The target is a bacterial tRNA/rRNA methyltransferase. Its binding site combines an aromatic and proline-rich patch with neighbouring loops and charged side chains of both signs.

Target sequence: MAPLSKNKIKYIHSLEQKKIRKEERVFLAEGPKLVGDLLEYFPCRFLAATSLWLQSHPNIYAGEIAEVSQEELSRASLLKTPQQVLAILEQPQYTLTPDIARHSLCLALDDVQDPGNLGTIIRLADWFGIEDIICSQNTVDVYNPKTVQATMGGIARVRVHYTSLPDFIRSQGKEIPVFGTFLDGQNMYEQPLAANGLIVMGNEGNGIGKEVEALINRKLYIPNYPQGQETSESLNVAIATAVICAEFRRQAAWK

The starting design is a 64-residue minibinder: MTTRRAEWAEVRDPRDGEFYQRAVHFRYDPDRDAYLPQYVRLRRGRRYRPRPIDDGRFEAVPLR

Structure prediction before any mutation:
């Protein structure tokens, strides 16, 4: 039996901190399905799992493997409900190509703060065939453990980039459509949308910042039902992203 | 010694001809005493055969 050392557990817990994840260039993933999927896409430095999980995954590779009890995993886990496997995976270093929105539909996220919202948006991007998300520097870290779990594996297939969002949008040619949602925008269902460009989503409370708003050339809104009925709250940013992406792909697939 | 490895490498994607960092999976070949590239997954999860093109870089070609 090879129990988890106190030092290893302390190291695993330290990965809750963005600073440590960035210095170590790693991230944490937990769960039998998620880890099994992510091992296909990310080199693994350390894996801790139950005997049962390891027996069903004989062909995996990690720099270090610890066979542990469920009790040992519970001490290391960052989840409220510990799972039967935990992995420390290497972060990729993606290059953001300057012409990416000419040839594909991308999301741009301006100050999205909630790890769950970011993870859900990544999952949605994967579902709708959006392979690149461009985040402002102050958007929550994609390797936040809550975000990783919320992607449900989408983190492996969707590239997430961090950059100066205003500078990135300015660098796109004027022919590149830049969409954003605003209460004073045009009804989304009444507008011809595009197969390429940027869909900008904003902060959960403050929406899209003024500098980014000035660069949006297509303002849309998602109508409520019945239209014009008073409501006290806007849609959650992840839910709004799903609704917008669905309409973009509906128009691409069926007109 | 493990029979498999996964390592980062620059891989040319056949869809756009650009290089991307991807985890290339290797399997130990005892006849050659070397780890040989087996597969890499690209954007949509599709597996490709990583063919070496220069020191440390690959191109992704169909598995067959």
């Amino acid at each position: 039996m090879a129990p988890l050392s106190k030092n290893k557990i302390k190291y695993i817990h330290s990965l809750e901190q963005k600073k440590i994840r960035k210095e170590e260039r790693v991230f944490l993933a937990e769960g039998p399905k998620l880890v099994g999927d992510l091992l296909e896409y990310f080199p693994c430095r350390f894996l801790a799992a139950t005997s049962l999980w390891l027996q069903s995954h004989p062909n995996i590779y990690a720099g270090e493997i610890a066979e542990v009890s469920q009790e040992e995993l519970s001490r290391a886990s960052l989840l409220k409900t510990p799972q039967q496997v935990l992995a420390i995976l290497e972060q990729p270093q993606y290059t953001l190509t300057p012409d990416i929105a000419r040839h594909s539909l991308c999301l741009a996220l301006d100050d999205v703060q909630d790890p769950g919202n970011l993870g859900t948006i990544i999952r949605l991007a994967d579902w709708f065939g959006i392979e690149d998300i461009i985040c402002s520097q102050n958007t929550v870290d994609v390797y936040n453990p809550k975000t990783v779990q919320a992607t449900m594996g989408g983190i492996a297939r969707v590239r997430v980039h961090y950059t100066s969002l205003p500078d990135f949008i300015r660098s796109q040619g004027k022919e590149i459509p830049v969409f954003g949602t605003f209460l004073d925008g045009q009804n989304m269902y009444e507008q011809p949308l595009a197969a390429n460009g940027l869909i900008v989503m904003g902060n959960e409370g403050n929406g899209i910042g003024k500098e980014v708003e000035a660069l949006i050339n297509r303002k849309l809104y998602i109508p409520n039902y019945p239209q014009g009925q008073e409501t006290s709250e806007s849609l959650n940013v992840a839910i709004a992203t799903a609704v917008i992406c669905a309409e973009f792909r509906r128009q691409a697939a069926w007109k | 010694m493990t029979t498999r490895r996964a390592e980062w490498a620059e891989v040319r994607d056949p869809r756009d001809g650009e290089f991307y960092q991807r985890a290339v999976h290797f399997r130990y070949d005892p006849d050659r005493d070397a780890y040989l590239p087996q597969y890499v997954r690209l954007r949509r999860g599709r597996r490709y055969r990583p063919r070496p093109i220069d020191d440390g870089r690959f191109e992704a070609v169909p598995l067959r």

The binder's strands lie across target E40, Y41, F42 and P43 and the stretch from E90 to Q93, flanked by target N59 and Y61 and by E131 and R159. Every structure and outcome here comes from computation, and none from measurement. Each round edits the running best and is compared with it.

## Round 1: E18R

What happens when E18R reverses a charge on the binder's second strand? The edit is predicted to be beneficial. The glutamate has no stable partner, whereas arginine hydrogen-bonds to target T97 and forms a salt bridge with D99. This acidic spot probably suits a base better than another acid, and E18R is carried forward.

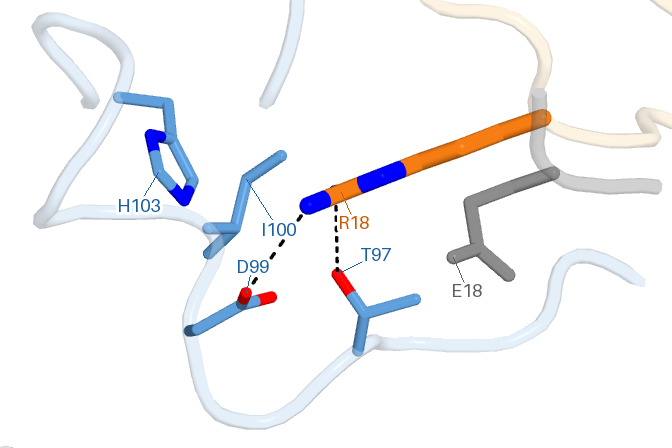
E18R, with the old side chain in gray, the new in orange, and target T97, D99, I100 and H103 in blue. Dashes in these pictures mark polar contacts in a single prediction; a bond that most other predictions lack is treated as absent in the text.

## Round 2: R5M/R47H

Can the binder spare two arginines, as in R5M/R47H? The pair is predicted to be deleterious. Binder position 5 grazes target Y61 either way, while position 47 trades its salt bridge with target E40 for a hydrogen bond. Losing that charge may matter, but binder R18 also loses its partners, so the cause is uncertain.

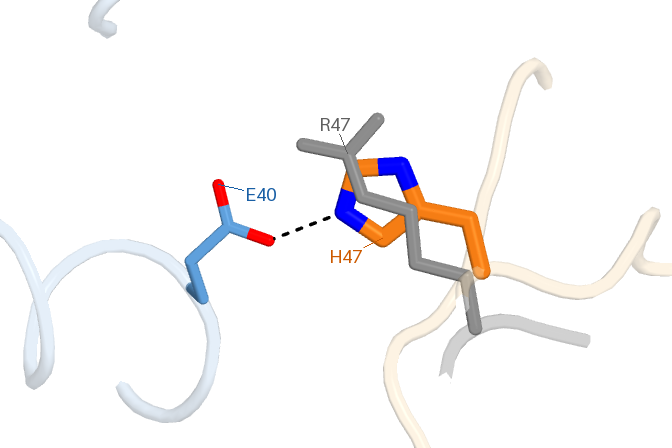
R47H beside target E40.

## Round 3: Q21R

How does the second strand take Q21R? The prediction is strongly deleterious. Binder Q21 rests against target Q93 and hydrogen-bonds to its backbone, and with arginine the complex cannot be modelled reliably. The longer, charged side chain may fit poorly where a neutral amide meets the backbone.

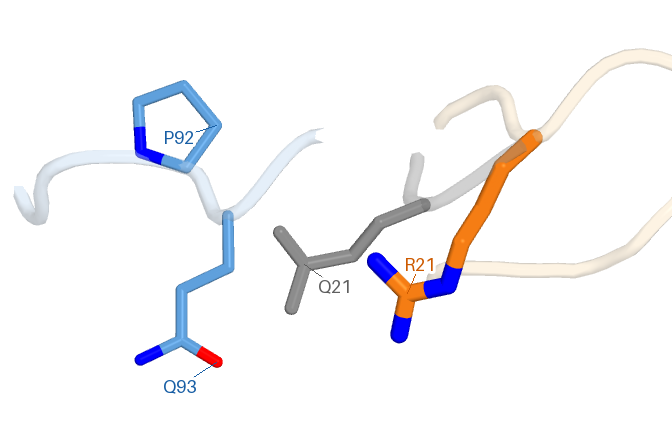
Q21R with target P92 and Q93.

## Round 4: Q21R/Y39G

And if that edit has company, in Q21R/Y39G? This is predicted to be deleterious. Binder R21 only brushes target Q93, without the backbone bond, and glycine gives up the tyrosine's packing and hydrogen bond to target E40. The contacts do not explain why the pair costs less than Q21R alone.

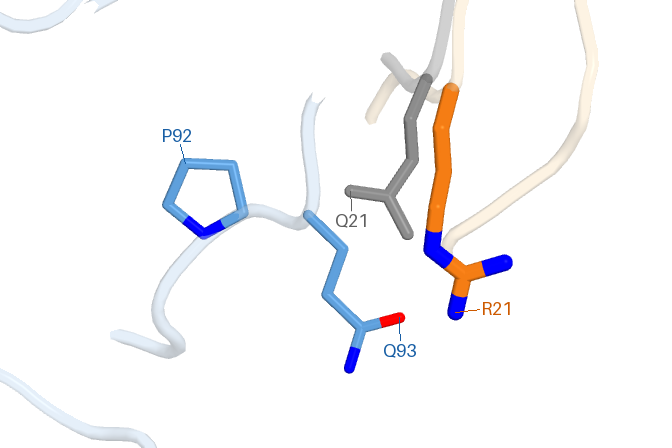
Q21R near target P92 and Q93.

## Round 5: F19W/Q21R

What about a larger aromatic nearby, in F19W/Q21R? A strongly deleterious effect is predicted. Binder F19 has no lasting target contact to begin with, and the variant finds no dependable placement. Since Q21R does the same alone, we learn little about the tryptophan.

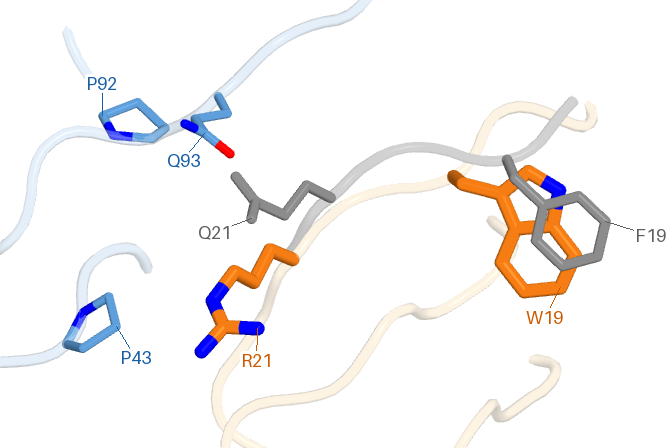
Q21R and F19W with target P43, P92 and Q93.

## Round 6: W8Y/R47Y

Where do the two tyrosines of W8Y/R47Y lead? Together they are predicted to be strongly deleterious. Binder W8 lies against target F42, P43, E90, Q91 and P92 and hydrogen-bonds to E90, while binder R47 pairs with target E40. With both changed, the modelled arrangement is too uncertain to read, and neither edit can be singled out.

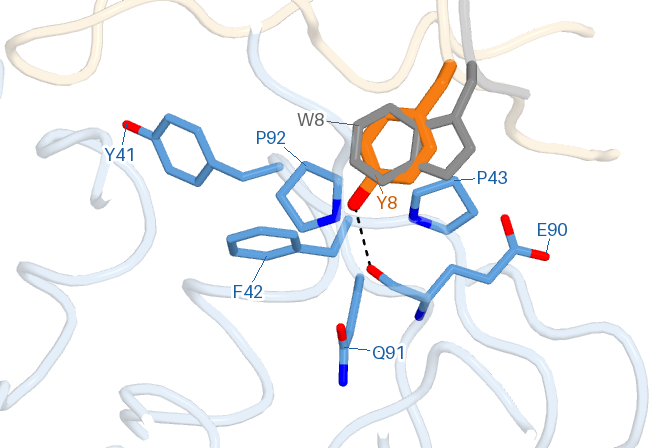
W8Y among target Y41, F42, P43, E90, Q91 and P92.

## Round 7: R22A/I53L

What should we expect from R22A/I53L? It is predicted to be strongly beneficial, and both edits enter the running best. Binder R22 sits near target R159, so alanine plausibly relieves repulsion between positive charges, although binder R43 now approaches that same residue. Neither new side chain touches the target steadily, and their shares of the gain cannot be separated.

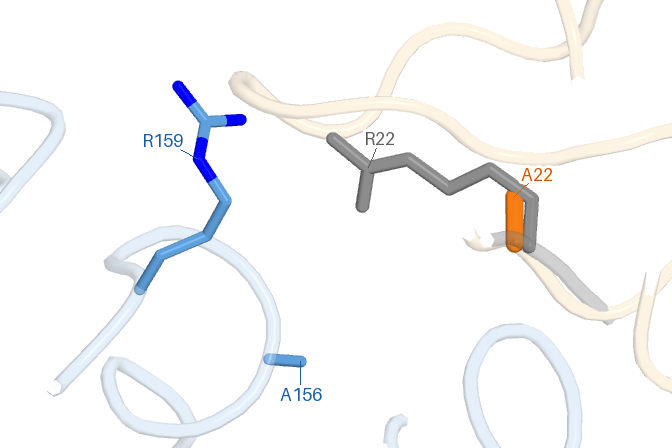
R22A near target A156 and R159.

## Round 8: W8Y/R41Y

How do tyrosines fare in the combination W8Y/R41Y? The change is predicted to be neutral, so the running best stands. Binder Y8 covers the same patch as tryptophan and hydrogen-bonds to the backbone of target E90. The tyrosine at binder position 41 still leans on target E40 and Y41, though binder positions 41 and 47 both lose their salt bridges. Preserved packing may be what makes this tolerable.

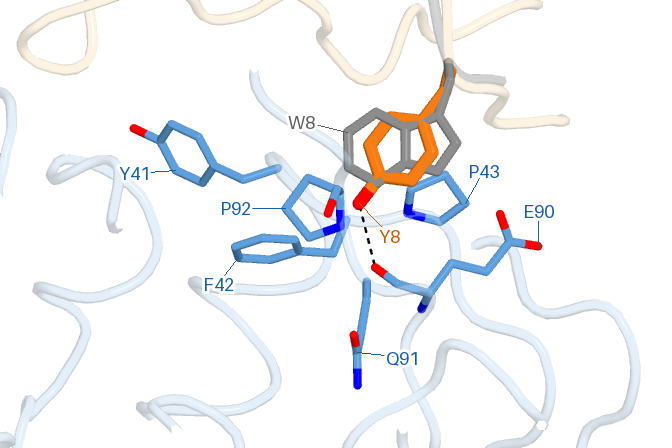
W8Y against target Y41 to P43 and E90 to P92.

## Round 9: E7F/R41E

Suppose one acid leaves and another arrives, through E7F/R41E? The outcome is predicted to be strongly deleterious. Binder E7 only skims target P43, but binder R41 forms a salt bridge with target E40 and a hydrogen bond with Y41. The variant has no trustworthy pose, possibly because the new glutamate repels target E40.

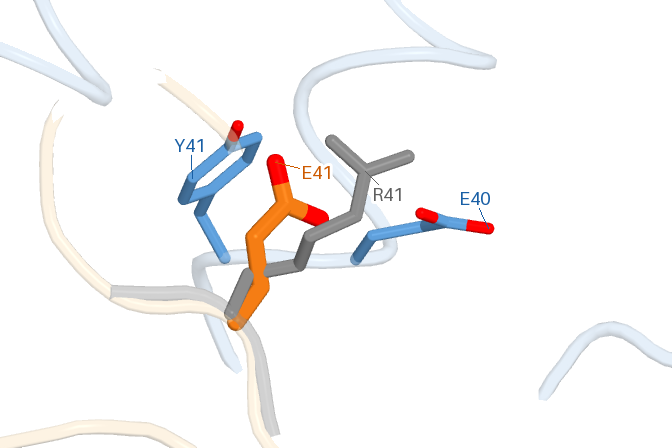
R41E by target E40 and Y41, with the variant laid onto the earlier design's pose.

## Round 10: R5D/R18V

What does R5D/R18V do? It is predicted to be strongly deleterious. Binder R5 lightly touches target Y61, and binder R18 pairs with target D99. Valine cannot keep that salt bridge and aspartate adds negative charge, but without a reliable model of the variant we cannot apportion the loss.

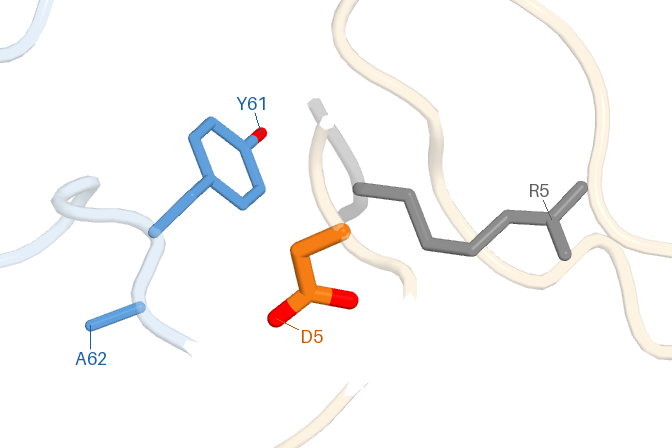
R5D near target Y61 and A62.

## Round 11: W8K/A23V

How does the aromatic patch receive W8K/A23V? Here the predicted effect is strongly deleterious. Lysine gains a salt bridge with target E90 and a bond to the Q91 backbone, yet of tryptophan's broad packing only that on P43 remains. Valine adds contact with target Y41. Polar links seem a poor substitute for a ring, though the bulkier valine may share the blame.

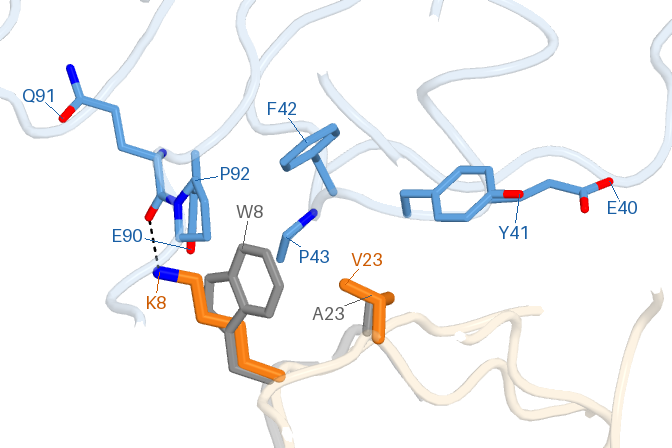
W8K and A23V with target E40 to P43 and E90 to P92.

## Round 12: A6L/L42Y

What comes of enlarging two side chains with A6L/L42Y? The pair is predicted to be strongly deleterious. Binder A6 grazes target P43 and Y61, whereas leucine settles against F42 and P43. Binder position 42 loses its faint touch on target Y41. Because binder A23 also comes away from target F42, crowding is a possible explanation.

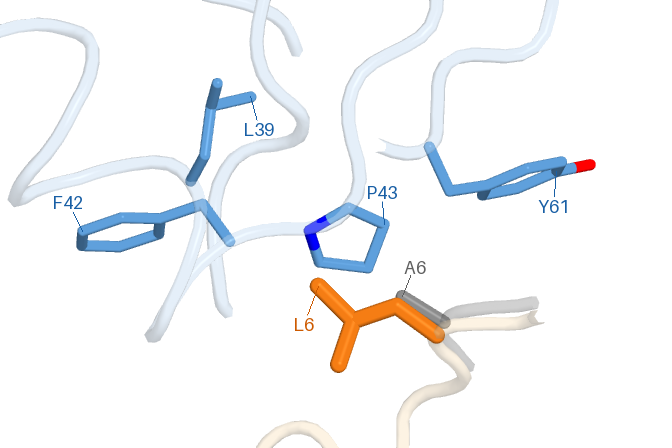
A6L with target L39, F42, P43 and Y61.

## Round 13: R18D/L42E

And two new acids, R18D/L42E? They are predicted to be deleterious. Aspartate loses the salt bridge to target D99, while binder position 42 still just reaches target Y41. Binder Y20 and Q21 lose packing too. As in round 1, an acid near target D99 may be unwelcome.

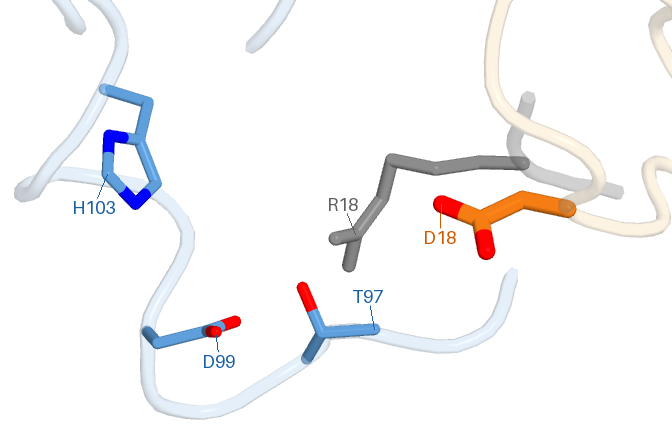
R18D near target T97, D99 and H103.

## Round 14: E7I/R41E

Does the choice at binder position 7 matter in E7I/R41E? This pair is predicted to be strongly deleterious. It replaces a marginal contact with target P43 and the arginine that grips E40 and Y41, and no convincing complex emerges. The edit shared with round 9, R41E, is the likelier cause, though it is never tested alone.

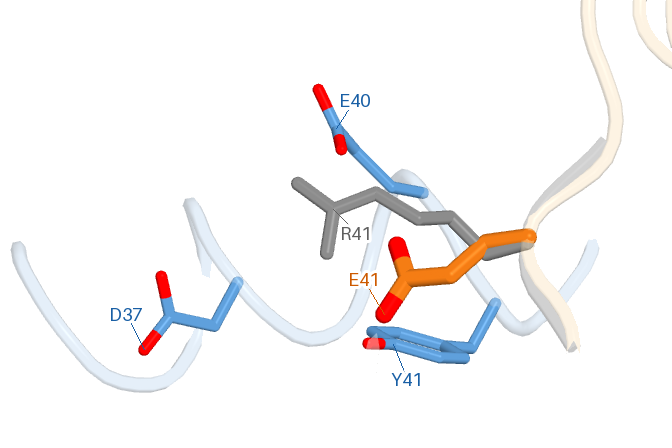
R41E by target D37, E40 and Y41, with the variant laid onto the earlier design's pose.

## Round 15: Y20F/A23L

What if Y20F/A23L makes the second strand more hydrophobic? The result is predicted to be deleterious. Phenylalanine keeps tyrosine's contact with target R159, and leucine reaches target Y41 as well as F42 and P43. However, binder R41 loses its hydrogen bond to target Y41, and binder R4 its bond to the target N59 backbone. Extra bulk at binder position 23 may disturb the fit.

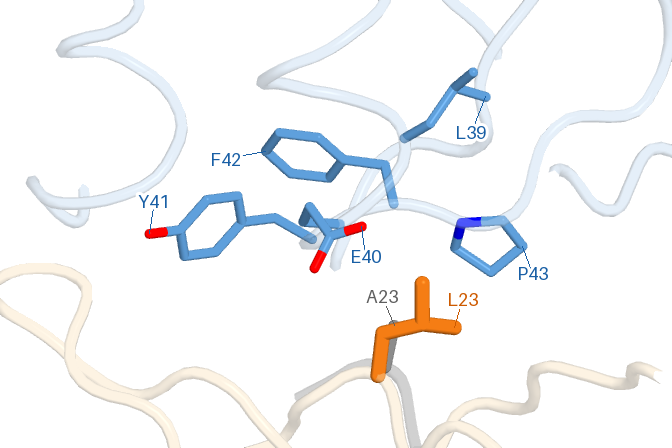
A23L against target L39 to P43.

## Round 16: R18S/R43P

How does replacing two arginines through R18S/R43P turn out? It is predicted to be beneficial, and both edits are kept. Salt bridges from these positions to target D99 and E131 disappear, but so does a positive charge near target R159, and proline rests on target R157. Binder T2 and R4 also gain contacts along target I60 to A62. Reduced repulsion would echo round 7, though neither edit is isolated.

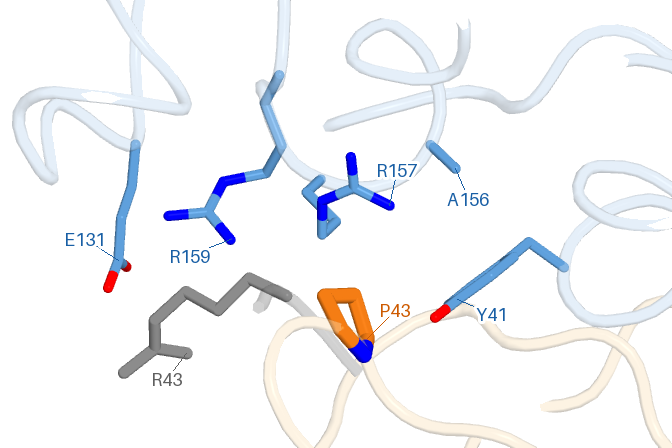
R43P with target Y41, E131, A156, R157 and R159.

## Round 17: M1F

What follows from M1F, at the binder's tip? The edit is predicted to be strongly deleterious. Methionine hardly touches target G63, and phenylalanine has no steady partner. Binder T2 and R4 lose their recent contacts with target I60 to A62 while some older contacts return. This suggests a shifted fit, but does not account well for so large a loss.

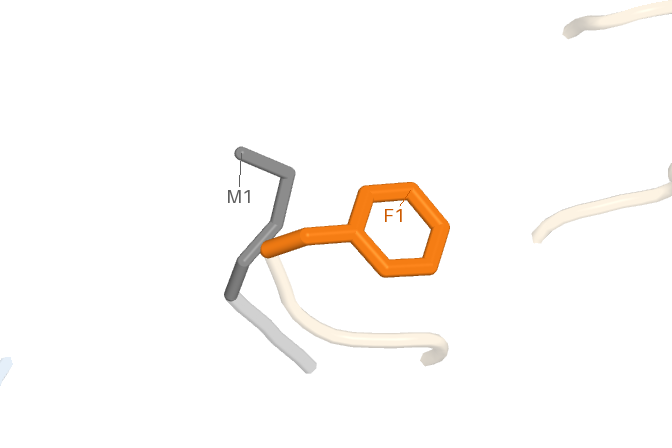
M1F, with the old binder laid onto the new pose and no target residue close enough to draw.

## What does this target want?

The best design overall comes from round 16. It carries E18S/R22A/R43P/I53L relative to the start, a combination predicted to be strongly beneficial, and its interface is modelled with confidence.

Final sequence: MTTRRAEWAEVRDPRDGSFYQAAVHFRYDPDRDAYLPQYVRLPRGRRYRPRPLDDGRFEAVPLR

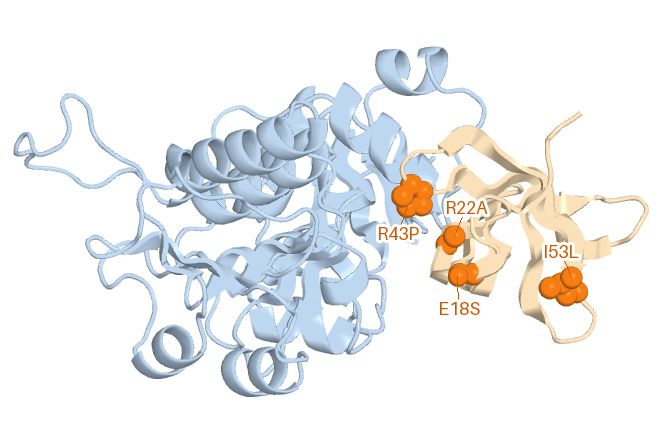
The final complex, with the target pale blue, the binder pale orange and side chains that differ from the start as orange spheres.

The predictions favor an aromatic ring at binder position 8, spread over target F42, P43 and E90 to P92, with small alanines at binder positions 6 and 23. They favor glutamine at binder position 21 for the target Q93 backbone. Around target E40, binder H25, Y39, R41 and R47 supply packing, hydrogen bonding and positive charge. At the edges, binder T2 and R4 hold the target loop from N59 to A62, with methionine preferred to phenylalanine just before them, while binder P43 and R44 meet target R157 and R44 pairs with target E131.

The predictions disfavor acids facing target E40 or D99, arginine at binder position 21, and extra bulk against target F42 and P43. Designs also fare better without arginines at binder positions 22 and 43, near target R159. Much of this is inferred from paired edits, but it points toward preserving the aromatic packing and backbone hydrogen bonds while keeping like charges apart.